Binder Design Against a YybH Family Protein, One Edit at a Time

The target is a YybH family protein from Pseudomonadota: MNDHELAKAIERADQAINRRDLIALMDFYEEDATLVIEPGRFARGKKEIATAFEAIFDFFNQSLVVTQRDFHIIEGGGVALVVCNLKLTTEGKASSPVSMERQPTYVFRKSEDGGWRCLIDNSYGVDVLNMRRSMG

The starting binder, a nanobody and the first reference: EVQLQASGGGLVQPGGSLRLSCAASGISLRHHTLSWYRQAPGKQREVVATIKRDGTTEYQDSVEGRFTISRDMAKNTVYLQMNSLKPEDTAVYFCNARFSLLVTVDYWGQGTQVTVSS

The two are predicted to dock like this:
């Protein structure tokens, strides 16, 4: 079922993002985690990931809202793959408004204390296969 | 209303120099990858120079050593210094600002004409 602790962890990460709490958000990630910035480009380690989120929050003038739902979780060998639906919107007066949906993939690693932390955060999901990123 | 205003083009003799400027309004360029592109008549638009958020620069082989991209965040402006200009550098030059952190948003300036006449 679907009160899996990983779904709750992702929901807590969304809450941290939505309140701009980088300290709480970094607890979601492993020290050696990788965040996909765009297909082919990565932020590696908590320091780079935090810097990326600071830039994201600043770009959207603190108006970004994220919500994730429909979690599918596959565990194996101390690792878990999660696929879900992500909605990104802006509230208030953002200079670059956004409203989009994605299907991210996550890889989590189980620590010695039994907790899960995100090792790979790929908000693009299968869209990483798309090498053309012209927008605009 | 986000706008990128490119300027500094003109007519110059081979071996001459020009400095292009692209000033942004309505957004801060601090978090963007900034690029200059060019388009010669009958050709596709091509990237010439890029400066990433961390200051790392990349250049098209044909301009490396001759062109320098730079930025001034106090003036919210990106520059292209073009030295040792050649007739093949003749093109309309466009600036681009790309934000690409979990979402991708591109802004394009209007072009400025560079003509290198022999």
């Amino acid at each position: 079922m679907n009160d899996h602790e990983l779904a709750k962890a992702i929901e807590r990460a969304d809450q941290a993002i939505n309140r701009r709490d980088l300290i709480a958000l970094m607890d979601f990630y492993e020290e050696d985690a990788t965040l996909v910035i765009e297909p082919g480009r990565f932020a590696r380690g908590k320091k780079e990931i935090a810097t990326a989120f600071e830039a994201i929050f600043d770009f959207f003038n603190q108006s970004l809202v994220v919500t994730q739902r429909d979690f599918h979780i596959i565990e194996g060998g101390g690792v878990a793959l999660v696929v879900c639906n992500l909605k990104l919107t802006t509230e208030g007066k953002a200079s670059s408004p956004v409203s989009m949906e994605r299907q991210p993939t996550y890889v989590f690693r189980k620590s010695e204390d039994g907790g899960w932390r995100c090792l790979i955060d790929n908000s693009y999901g299968v869209d990483v296969l798309n090498m053309r990123r012209s927008m605009g | 209303e986000v706008q990128l205003q490119a300027s500094g083009g003109g007519l110059v003799q081979p071996g001459g120099s020009l400095r292009l400027s692209c000033a942004a309004s309505g957004i801060s360029l601090r978090h963007h990858t900034l690029s200059w592109y060019r388009q010669a008549p009958g050709k596709q638009r091509e990237v010439v120079a890029t400066i990433k958020r961390d200051g790392t620069t990349e250049y098209q082989d044909s301009v490396e050593g001759r062109f320098t991209i730079s930025r001034d965040m106090a003036k919210n402006t990106v520059y292209l210094q073009m030295n040792s200009l050649k007739p093949e550098d003749t093109a309309v030059y466009f600036c681009n600002a790309r934000f690409s952190l979990l979402v991708t948003v591109d802004y394009w300036g209007q072009g400025t004409q560079v003509t290198v006449s022999s």

Every structure and every binding outcome described here is computed, not measured in an experiment.

Tell me if p.His31Phe, p.Leu101Asp, p.Asp106Leu and p.Tyr107Arg, made together on the starting binder, compromise binding. Result: Yes, binding is predicted to be compromised, and the reference stays. Counting sequentially along the binder, position 31 lies in the first binding loop (CDR1) and the other three in the third (CDR3). In the reference, His31 hydrogen-bonds to the target's Asp58, Leu101 sits among Ile37, Ala55 and Ile56, Asp106 only grazes Ser134, and Tyr107 hydrogen-bonds to Ser96. The model cannot place the candidate reliably, so its new contacts are unreadable. A charged Asp101 in a nonpolar patch is a likely problem, but four edits came together and none can be singled out.

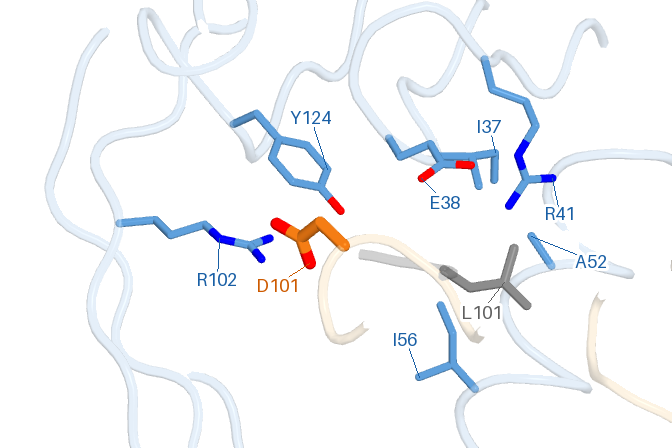
Close-up of p.Leu101Asp laid onto the earlier pose, with the old side chain gray, the new one orange, and target residues including Ile37, Ala52 and Ile56 blue. In every panel, a dashed line is a polar contact in that particular model; the text counts only contacts that most of the models share.

Is the variant with p.His32Met and p.Phe99Ile a weaker or stronger partner for the target? Result: Apparently neither; predicted binding is about the same, and the reference is kept. His32, in CDR1, rests on the target's Phe59, and Met32 does too. Phe99, in CDR3, touches Ile56 and Phe59, and Ile99 holds both. The one recorded loss is next door, where the binder's Leu102 no longer meets Ile56. A plausible reading is that nonpolar replacements can still serve this greasy surface, though the pair does not show what either edit does alone.

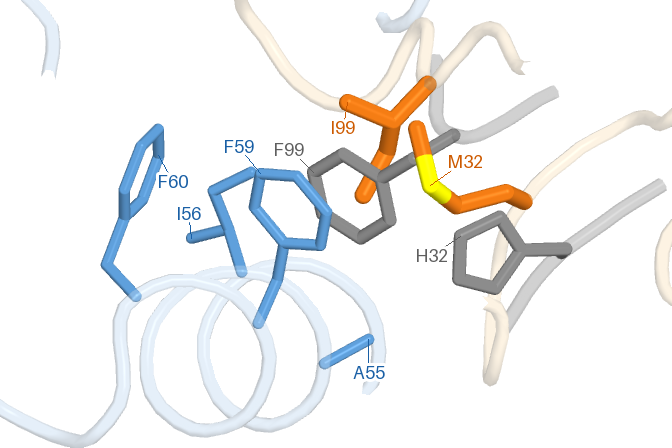
Close-up of p.Phe99Ile and p.His32Met beside the target's Ala55, Ile56, Phe59 and Phe60.

Is the p.Phe99Glu variant worse at binding than the reference? Result: Yes, it is predicted to be worse, and the reference stands. This is a single edit, so the outcome belongs to position 99. Phe99 lies against the target's Ile56 and Phe59, both nonpolar. No trustworthy placement emerges for Glu99. The likely reason is its negative charge, which gains nothing from such neighbors and gives up the favorable contact of the aromatic ring.

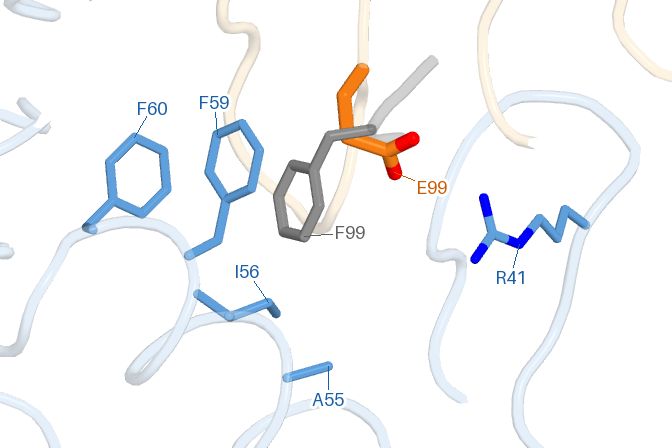
Close-up of p.Phe99Glu near the target's Ile56, Phe59 and Phe60.

Should I prioritize p.Gly26Phe, p.Arg53Trp, p.Phe99Lys and p.Tyr107Val, as a set, when choosing which binders to make? Result: No, deprioritize it; predicted binding falls, and the reference is unchanged. Gly26, in CDR1, merely brushes the target's Ser95. Arg53, in CDR2, lies near Arg41, a like charge, so removing it might sound attractive. Phe99 and Tyr107 bring the contacts already described, to Ile56 and Phe59 and to Ser96. The candidate's pose is too uncertain to show what replaces any of these. Lys99 puts a charge where the target is nonpolar, a probable handicap, but the four effects cannot be separated.

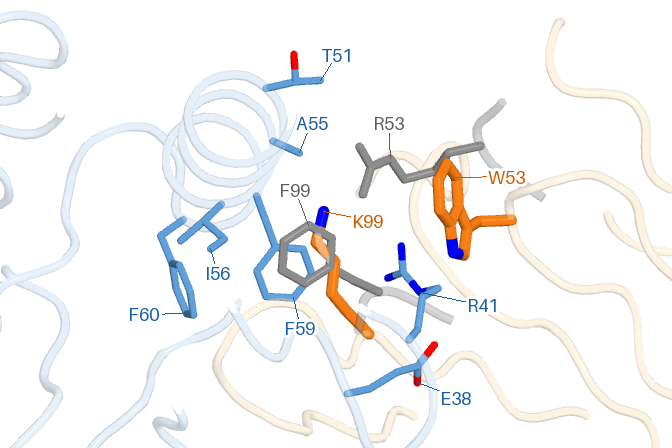
Close-up of p.Phe99Lys and p.Arg53Trp near the target's Arg41, Ala55, Ile56 and Phe59.

Give a verdict on p.Phe99Ile alone: tighter, looser, or same binding? Result: Looser, by prediction, so the reference holds its place. The edit that came through with Met32 at no clear cost does not do so by itself. Phe99 covers Ile56 and Phe59 on the target, while the lone Ile99 variant has no dependable pose. Ile is nonpolar but smaller and not aromatic, which may leave Phe59 less well covered. Why Met32 seems to offset this is not something the contacts explain.

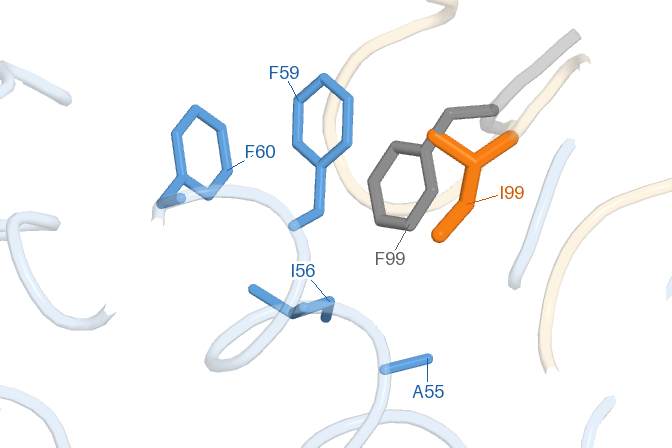
Close-up of p.Phe99Ile as a single edit, near the target's Ala55, Ile56, Phe59 and Phe60.

I'd be much obliged if you could tell me whether p.His32Leu improves the affinity of this binder for the target. Result: Yes, predicted affinity improves, and this candidate becomes the reference. Position 32 in CDR1 faces the target's Phe59 before and after the edit. What changes is the character of the side chain: Leu is fully nonpolar, whereas His is polar, and that probably suits an aromatic neighbor better. The binder's Ile27, also in CDR1, now reaches Phe59 as well.

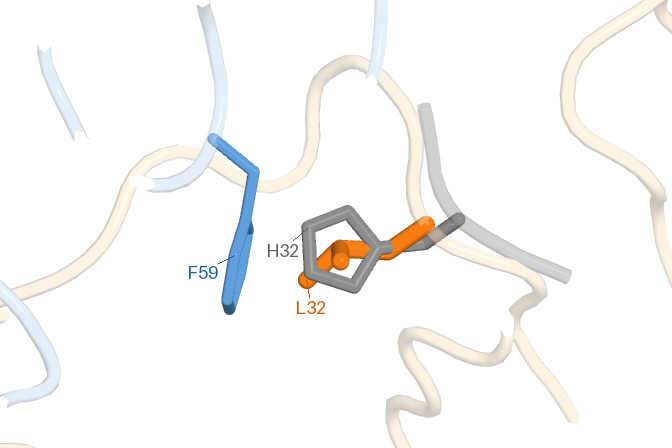
Close-up of p.His32Leu against the target's Phe59.

Tell me if p.Thr33Ala, p.Arg53Val, p.Leu101Ile and p.Val103Ile, added to the Leu32 reference, compromise binding. Result: They don't; together they are predicted to strengthen it, and all four are carried forward. Ala33, in CDR1, has no steady target contact, nor did Thr33. Val53, in CDR2, loses a slight touch on Ala55. In CDR3, Ile101 keeps Ile37 and Ala52 but gives up Ala55 and Ile56. Ile103 keeps Phe60 and Met100 and adds Leu88 and Val98. The larger nonpolar side chain at 103 may fill this region better, though the gain belongs to the set.

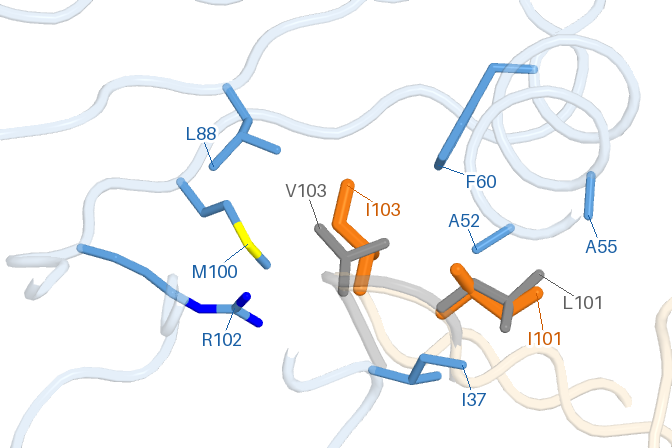
Close-up of p.Val103Ile and p.Leu101Ile among target residues Ile37, Ala52, Phe60, Leu88 and Met100.

Is the variant with p.Arg30Lys and p.Lys52Leu a weaker or stronger partner for the target? Result: Stronger, the model predicts, and both edits join the reference. Arg30, in CDR1, forms a salt bridge with the target's Asp58, and Lys30 forms it too, since both side chains are positively charged. Position 52, in CDR2, has no steady contact with the target as either Lys or Leu. The recorded contacts therefore don't account for the improvement.

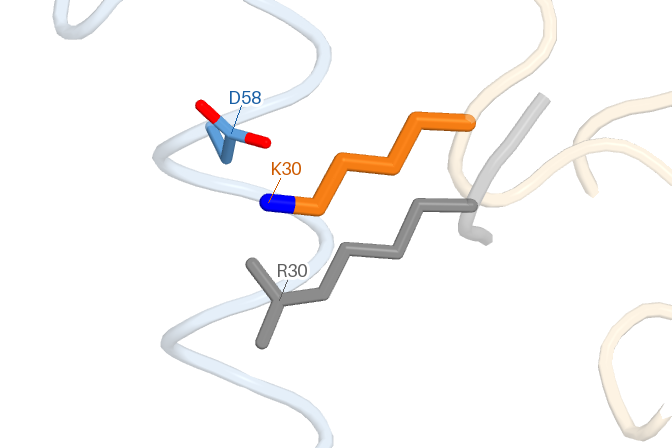
Close-up of p.Arg30Lys beside the target's Asp58.

Is the variant with p.Lys30Arg, p.Leu32Asn, p.Ile101Val and p.Ile103Val worse at binding than the reference? Result: Yes, it is predicted to be worse, and the reference is retained. Arg30 keeps the salt bridge with Asp58, and Val101 keeps Ile37 and Ala52. Asn32, however, only skims Phe59, where Leu32 lay firmly. Val103 loses Val98 but gains a backbone hydrogen bond to Tyr124, as Leu102 loses its own. The binder's Val105 also leaves Phe59, while Ser100 gains Glu38. Polar Asn facing an aromatic ring is one likely weakness, unproven within a set of four.

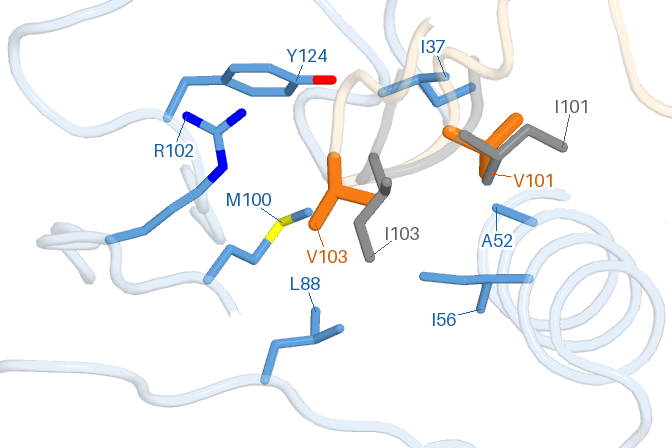
Close-up of p.Ile103Val and p.Ile101Val near the target's Ile37, Ala52, Ile56, Leu88 and Tyr124.

Should I prioritize p.His31Phe with p.Ile101Lys when choosing which binders to make? Result: No, deprioritize the pair; predicted binding falls by a large margin, and the reference remains. His31 touches Ala55 and Asp58 and hydrogen-bonds to Asp58, an interaction the Phe side chain cannot offer. Ile101 lies against Ile37 and Ala52, where Lys brings a positive charge to nonpolar company. Either change could hurt. The candidate has no reliable pose, so their shares remain unknown.

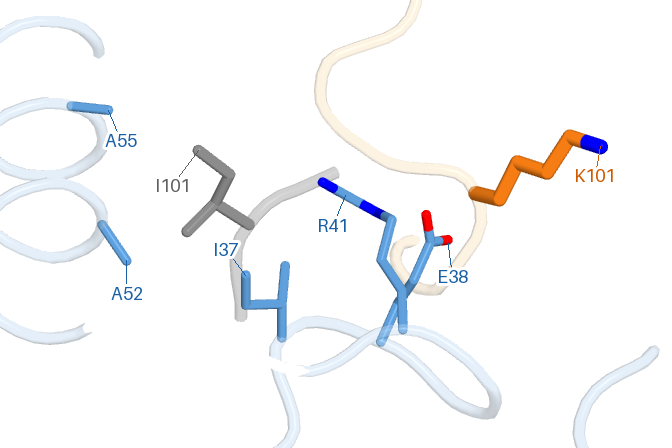
Close-up of p.Ile101Lys laid onto the earlier pose, near the target's Ile37, Glu38, Arg41, Ala52 and Ala55.

Give a verdict on p.Arg98Glu with p.Tyr107Asn: tighter, looser, or same binding? Result: Much looser, by prediction, and the reference is not replaced. Both positions are in CDR3. Arg98 makes only slight contact with the target's Ser134 and Met135, and the edit reverses its charge. Tyr107 lies on Phe59 and Ser96 and hydrogen-bonds to Ser96. Asn is smaller and has no aromatic ring to set beside Phe59, which may contribute. With no dependable pose, the damage cannot be divided between the two edits.

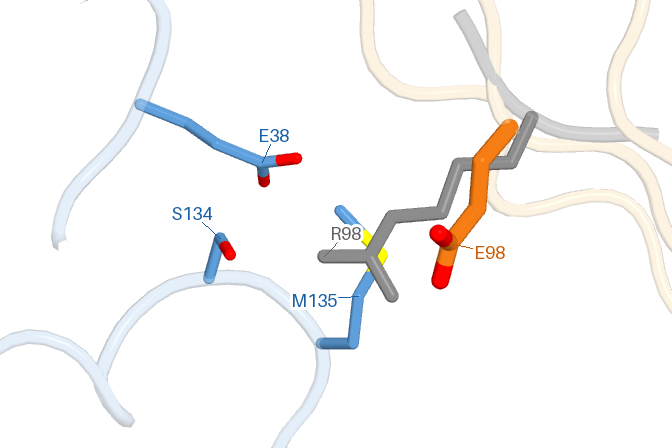
Close-up of p.Arg98Glu laid onto the earlier pose, with the target's Glu38, Ser134 and Met135.

I'd be much obliged if you could tell me whether p.Ser28Thr, p.Leu29Phe, p.Val105Leu and p.Asp106Asn together improve the affinity of this binder for the target. Result: Yes, predicted affinity improves, and all four enter the reference. Positions 28 and 29, in CDR1, have no steady target contact before or after. In CDR3, Leu105 moves from Phe59 to Phe60 and Val98, perhaps helped by its larger nonpolar side chain, and Asn106 lightly meets Gly136. Elsewhere His31 gains Phe59, Ser100 gains Glu38, and Phe99 loses Ala55. Leu102 exchanges a backbone hydrogen bond to Tyr124 for one to Ser123. No single edit earns the credit.

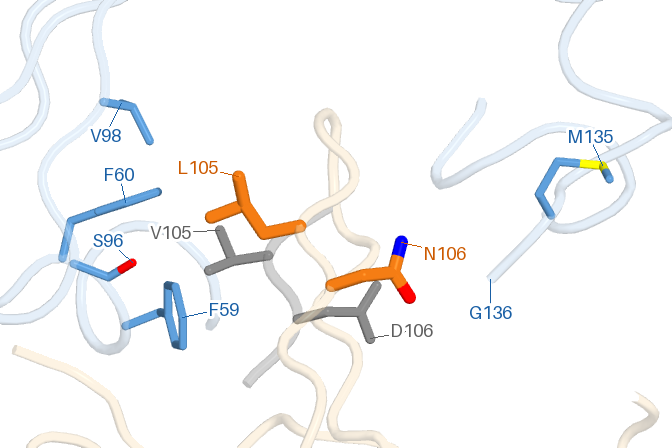
Close-up of p.Val105Leu and p.Asp106Asn near the target's Phe59, Phe60, Val98 and Gly136.

Tell me if p.Leu102Pro compromises binding. Result: Yes, binding is predicted to be badly compromised, and the reference is kept. Leu102, in CDR3, sits among Leu35, Phe53 and Ile56, and its backbone bonds to the backbone of Ile37 and also to Arg102 and Ser123. Pro102 retains Ile56 and Ser123 and picks up Leu88, but loses the rest. Ile103 also loses its backbone bond to Tyr124. New contacts by Leu52, Phe99 and Ile101 evidently don't compensate. Proline's ring constrains the backbone, which probably disrupts this bonding.

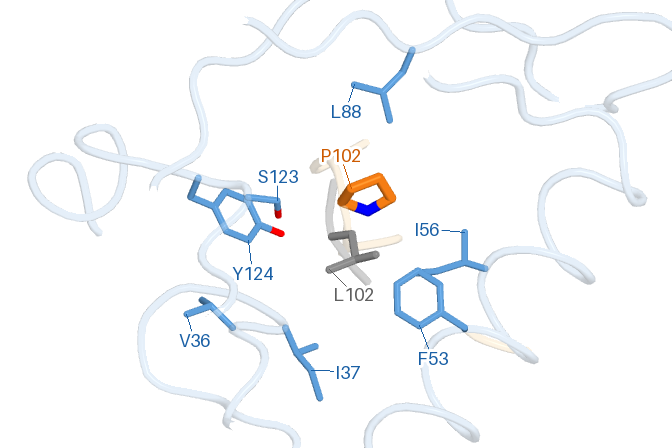
Close-up of p.Leu102Pro near the target's Ile37, Phe53, Ile56, Leu88 and Ser123.

Is the p.Leu102Gly variant a weaker or stronger partner for the target? Result: Apparently neither; predicted binding is about the same, and the reference does not change. Gly102 has no side chain to reach Leu35, Phe53 or Ile56. Yet its backbone still bonds to Ile37 and Ser123, and gains Tyr124 while losing Arg102. The neighboring Ile101 now touches Ile56. Set beside the proline variant, this suggests that the backbone bonding at 102 matters more than the bulk of its side chain.

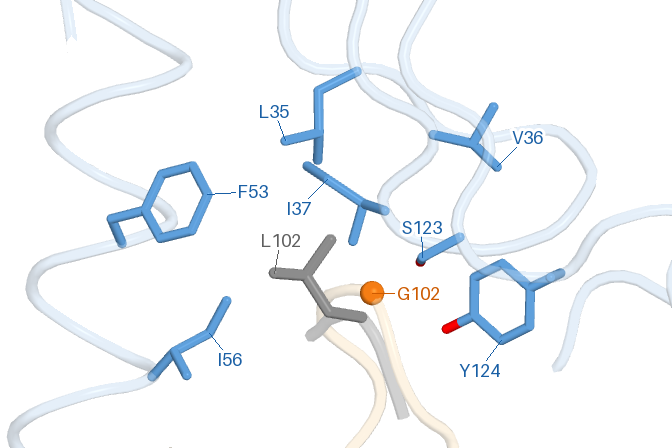
Close-up of p.Leu102Gly near the target's Leu35, Ile37, Phe53, Ile56 and Ser123.

Is the variant with p.Ile101Phe and p.Tyr107Ile worse at binding than the reference? Result: Yes, it is predicted to be worse, and the reference stays in place. Phe101 keeps Ile37 and Ala52 and even adds Ala55. Ile107 has no steady contact, so the hydrogen bond to Ser96 is gone; an Ile side chain cannot make one. Phe99 gains Ala55 and Leu105 gains Phe59, while His31 loses Phe59. The missing bond at 107 is a reasonable suspect, though the edits were not tested apart.

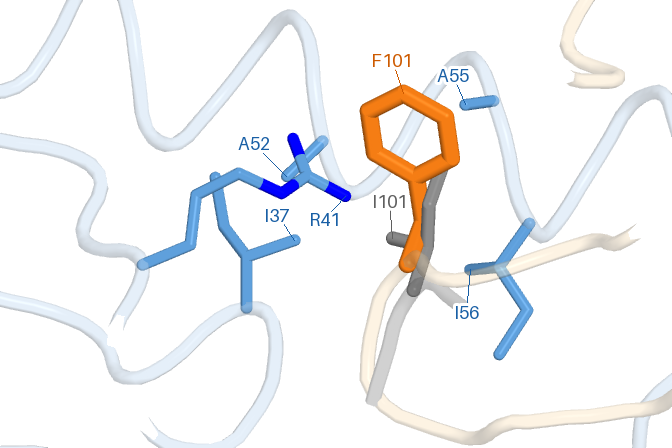
Close-up of p.Ile101Phe near the target's Ile37, Ala52, Ala55 and Ile56.

Should I prioritize p.Leu105Ile with p.Asn106Asp when choosing which binders to make? Result: No particular reason to; predicted binding is unchanged, and the reference carries on. Ile105 still lies on the target's Phe60 but no longer reaches Val98. Asp106 loses the faint touch that Asn106 had on Gly136. Both losses are small, and Ile is as nonpolar as Leu for practical purposes, which may be why the pair is tolerated.

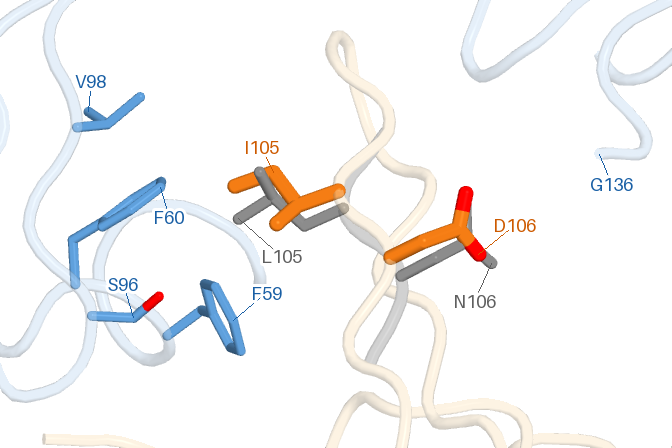
Close-up of p.Leu105Ile and p.Asn106Asp near the target's Phe60, Val98 and Gly136.

Give a verdict on p.Leu102Met: tighter, looser, or same binding? Result: Tighter, by prediction, and Met102 enters the reference. The side chain keeps Leu35, Phe53 and Ile56 and adds Ala52. Its backbone still bonds to Ile37 and Ser123, although the bond to Arg102 is lost. Met is a longer, flexible nonpolar side chain, which probably helps it touch more of this surface without disturbing the main backbone bonds.

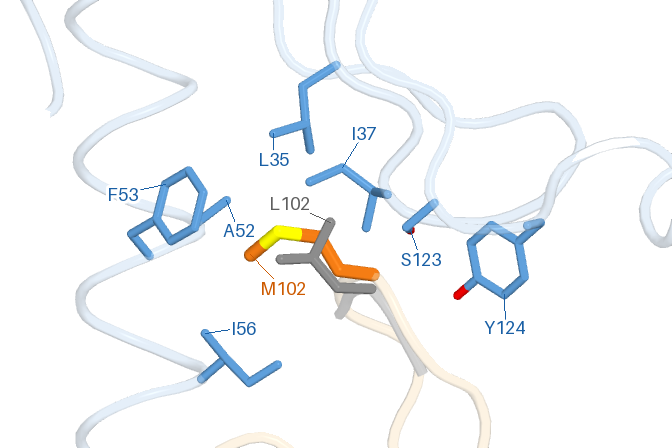
Close-up of p.Leu102Met among the target's Leu35, Ile37, Ala52, Phe53 and Ile56.

I'd be much obliged if you could tell me whether p.Leu32Ile, p.Phe99Leu, p.Ile101Tyr and p.Asn106Ile together improve the affinity of this binder for the target. Result: No, predicted affinity drops, and the reference is unchanged. Ile32 still meets Phe59, and Tyr101 keeps Ile37 and Ala52 while adding Ala55. Leu99 holds Phe59 but loses Ile56, and His31 loses Phe59. Position 106 has no steady contact either way, and the binder's Glu58 gains Met135. Replacing aromatic Phe99 may be part of the cost, but the four edits are not separated.

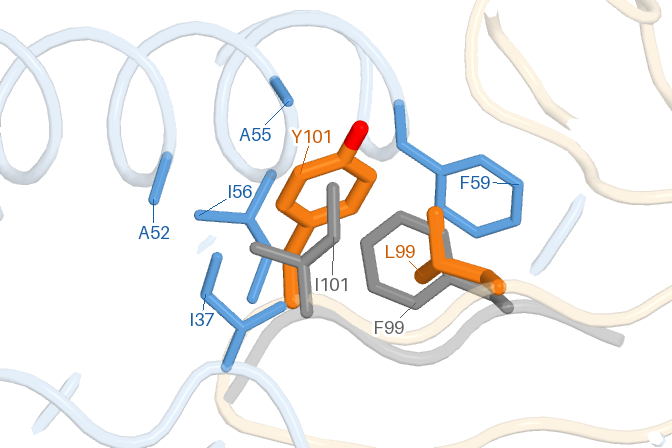
Close-up of p.Ile101Tyr and p.Phe99Leu near the target's Ile37, Ala52, Ala55, Ile56 and Phe59.

The best design overall is the Met102 reference, predicted to bind far better than the starting binder: EVQLQASGGGLVQPGGSLRLSCAASGITFKHLALSWYRQAPGKQREVVATILVDGTTEYQDSVEGRFTISRDMAKNTVYLQMNSLKPEDTAVYFCNARFSIMITLNYWGQGTQVTVSS

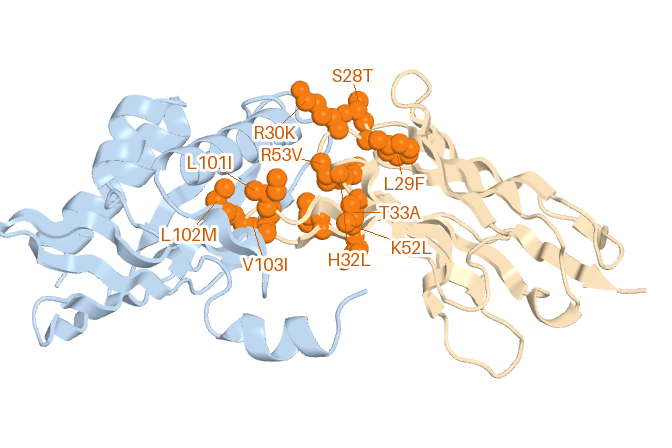
The whole final complex, target pale blue and binder pale orange, with side chains that differ from the start shown as orange spheres.

What, then, does this target want from a binder? The predictions favor a mostly nonpolar CDR3 set against the target's Leu35, Ile37, Ala52, Phe53, Ile56 and Phe60, framed by a few polar and charged contacts.

Position 102 is the best tested. Its backbone should stay free to bond with Ile37, so proline is to be avoided; Met is favored over Leu, and Gly is tolerated. Position 99 favors Phe. Glu alone and Ile alone are both predicted to weaken binding, although Ile beside Met32 is not. Position 32 favors nonpolar Leu against Phe59, while Asn there appears only in a weaker set.

Other lessons are less certain, because the edits came in groups. Ile suits 101 and 103 in the best design, and sets that put Asp or Lys at 101 fare poorly. Position 105 accepts Leu or Ile. Tyr107, with its hydrogen bond to Ser96, looks worth keeping, since every set that replaces it is predicted to be weaker. His31 and a positive charge at 30 both answer the target's Asp58, and Arg98 is modelled in a salt bridge with Glu38 in the final design. The advice is to match nonpolar with nonpolar, keep charges for charged partners, and protect the CDR3 backbone.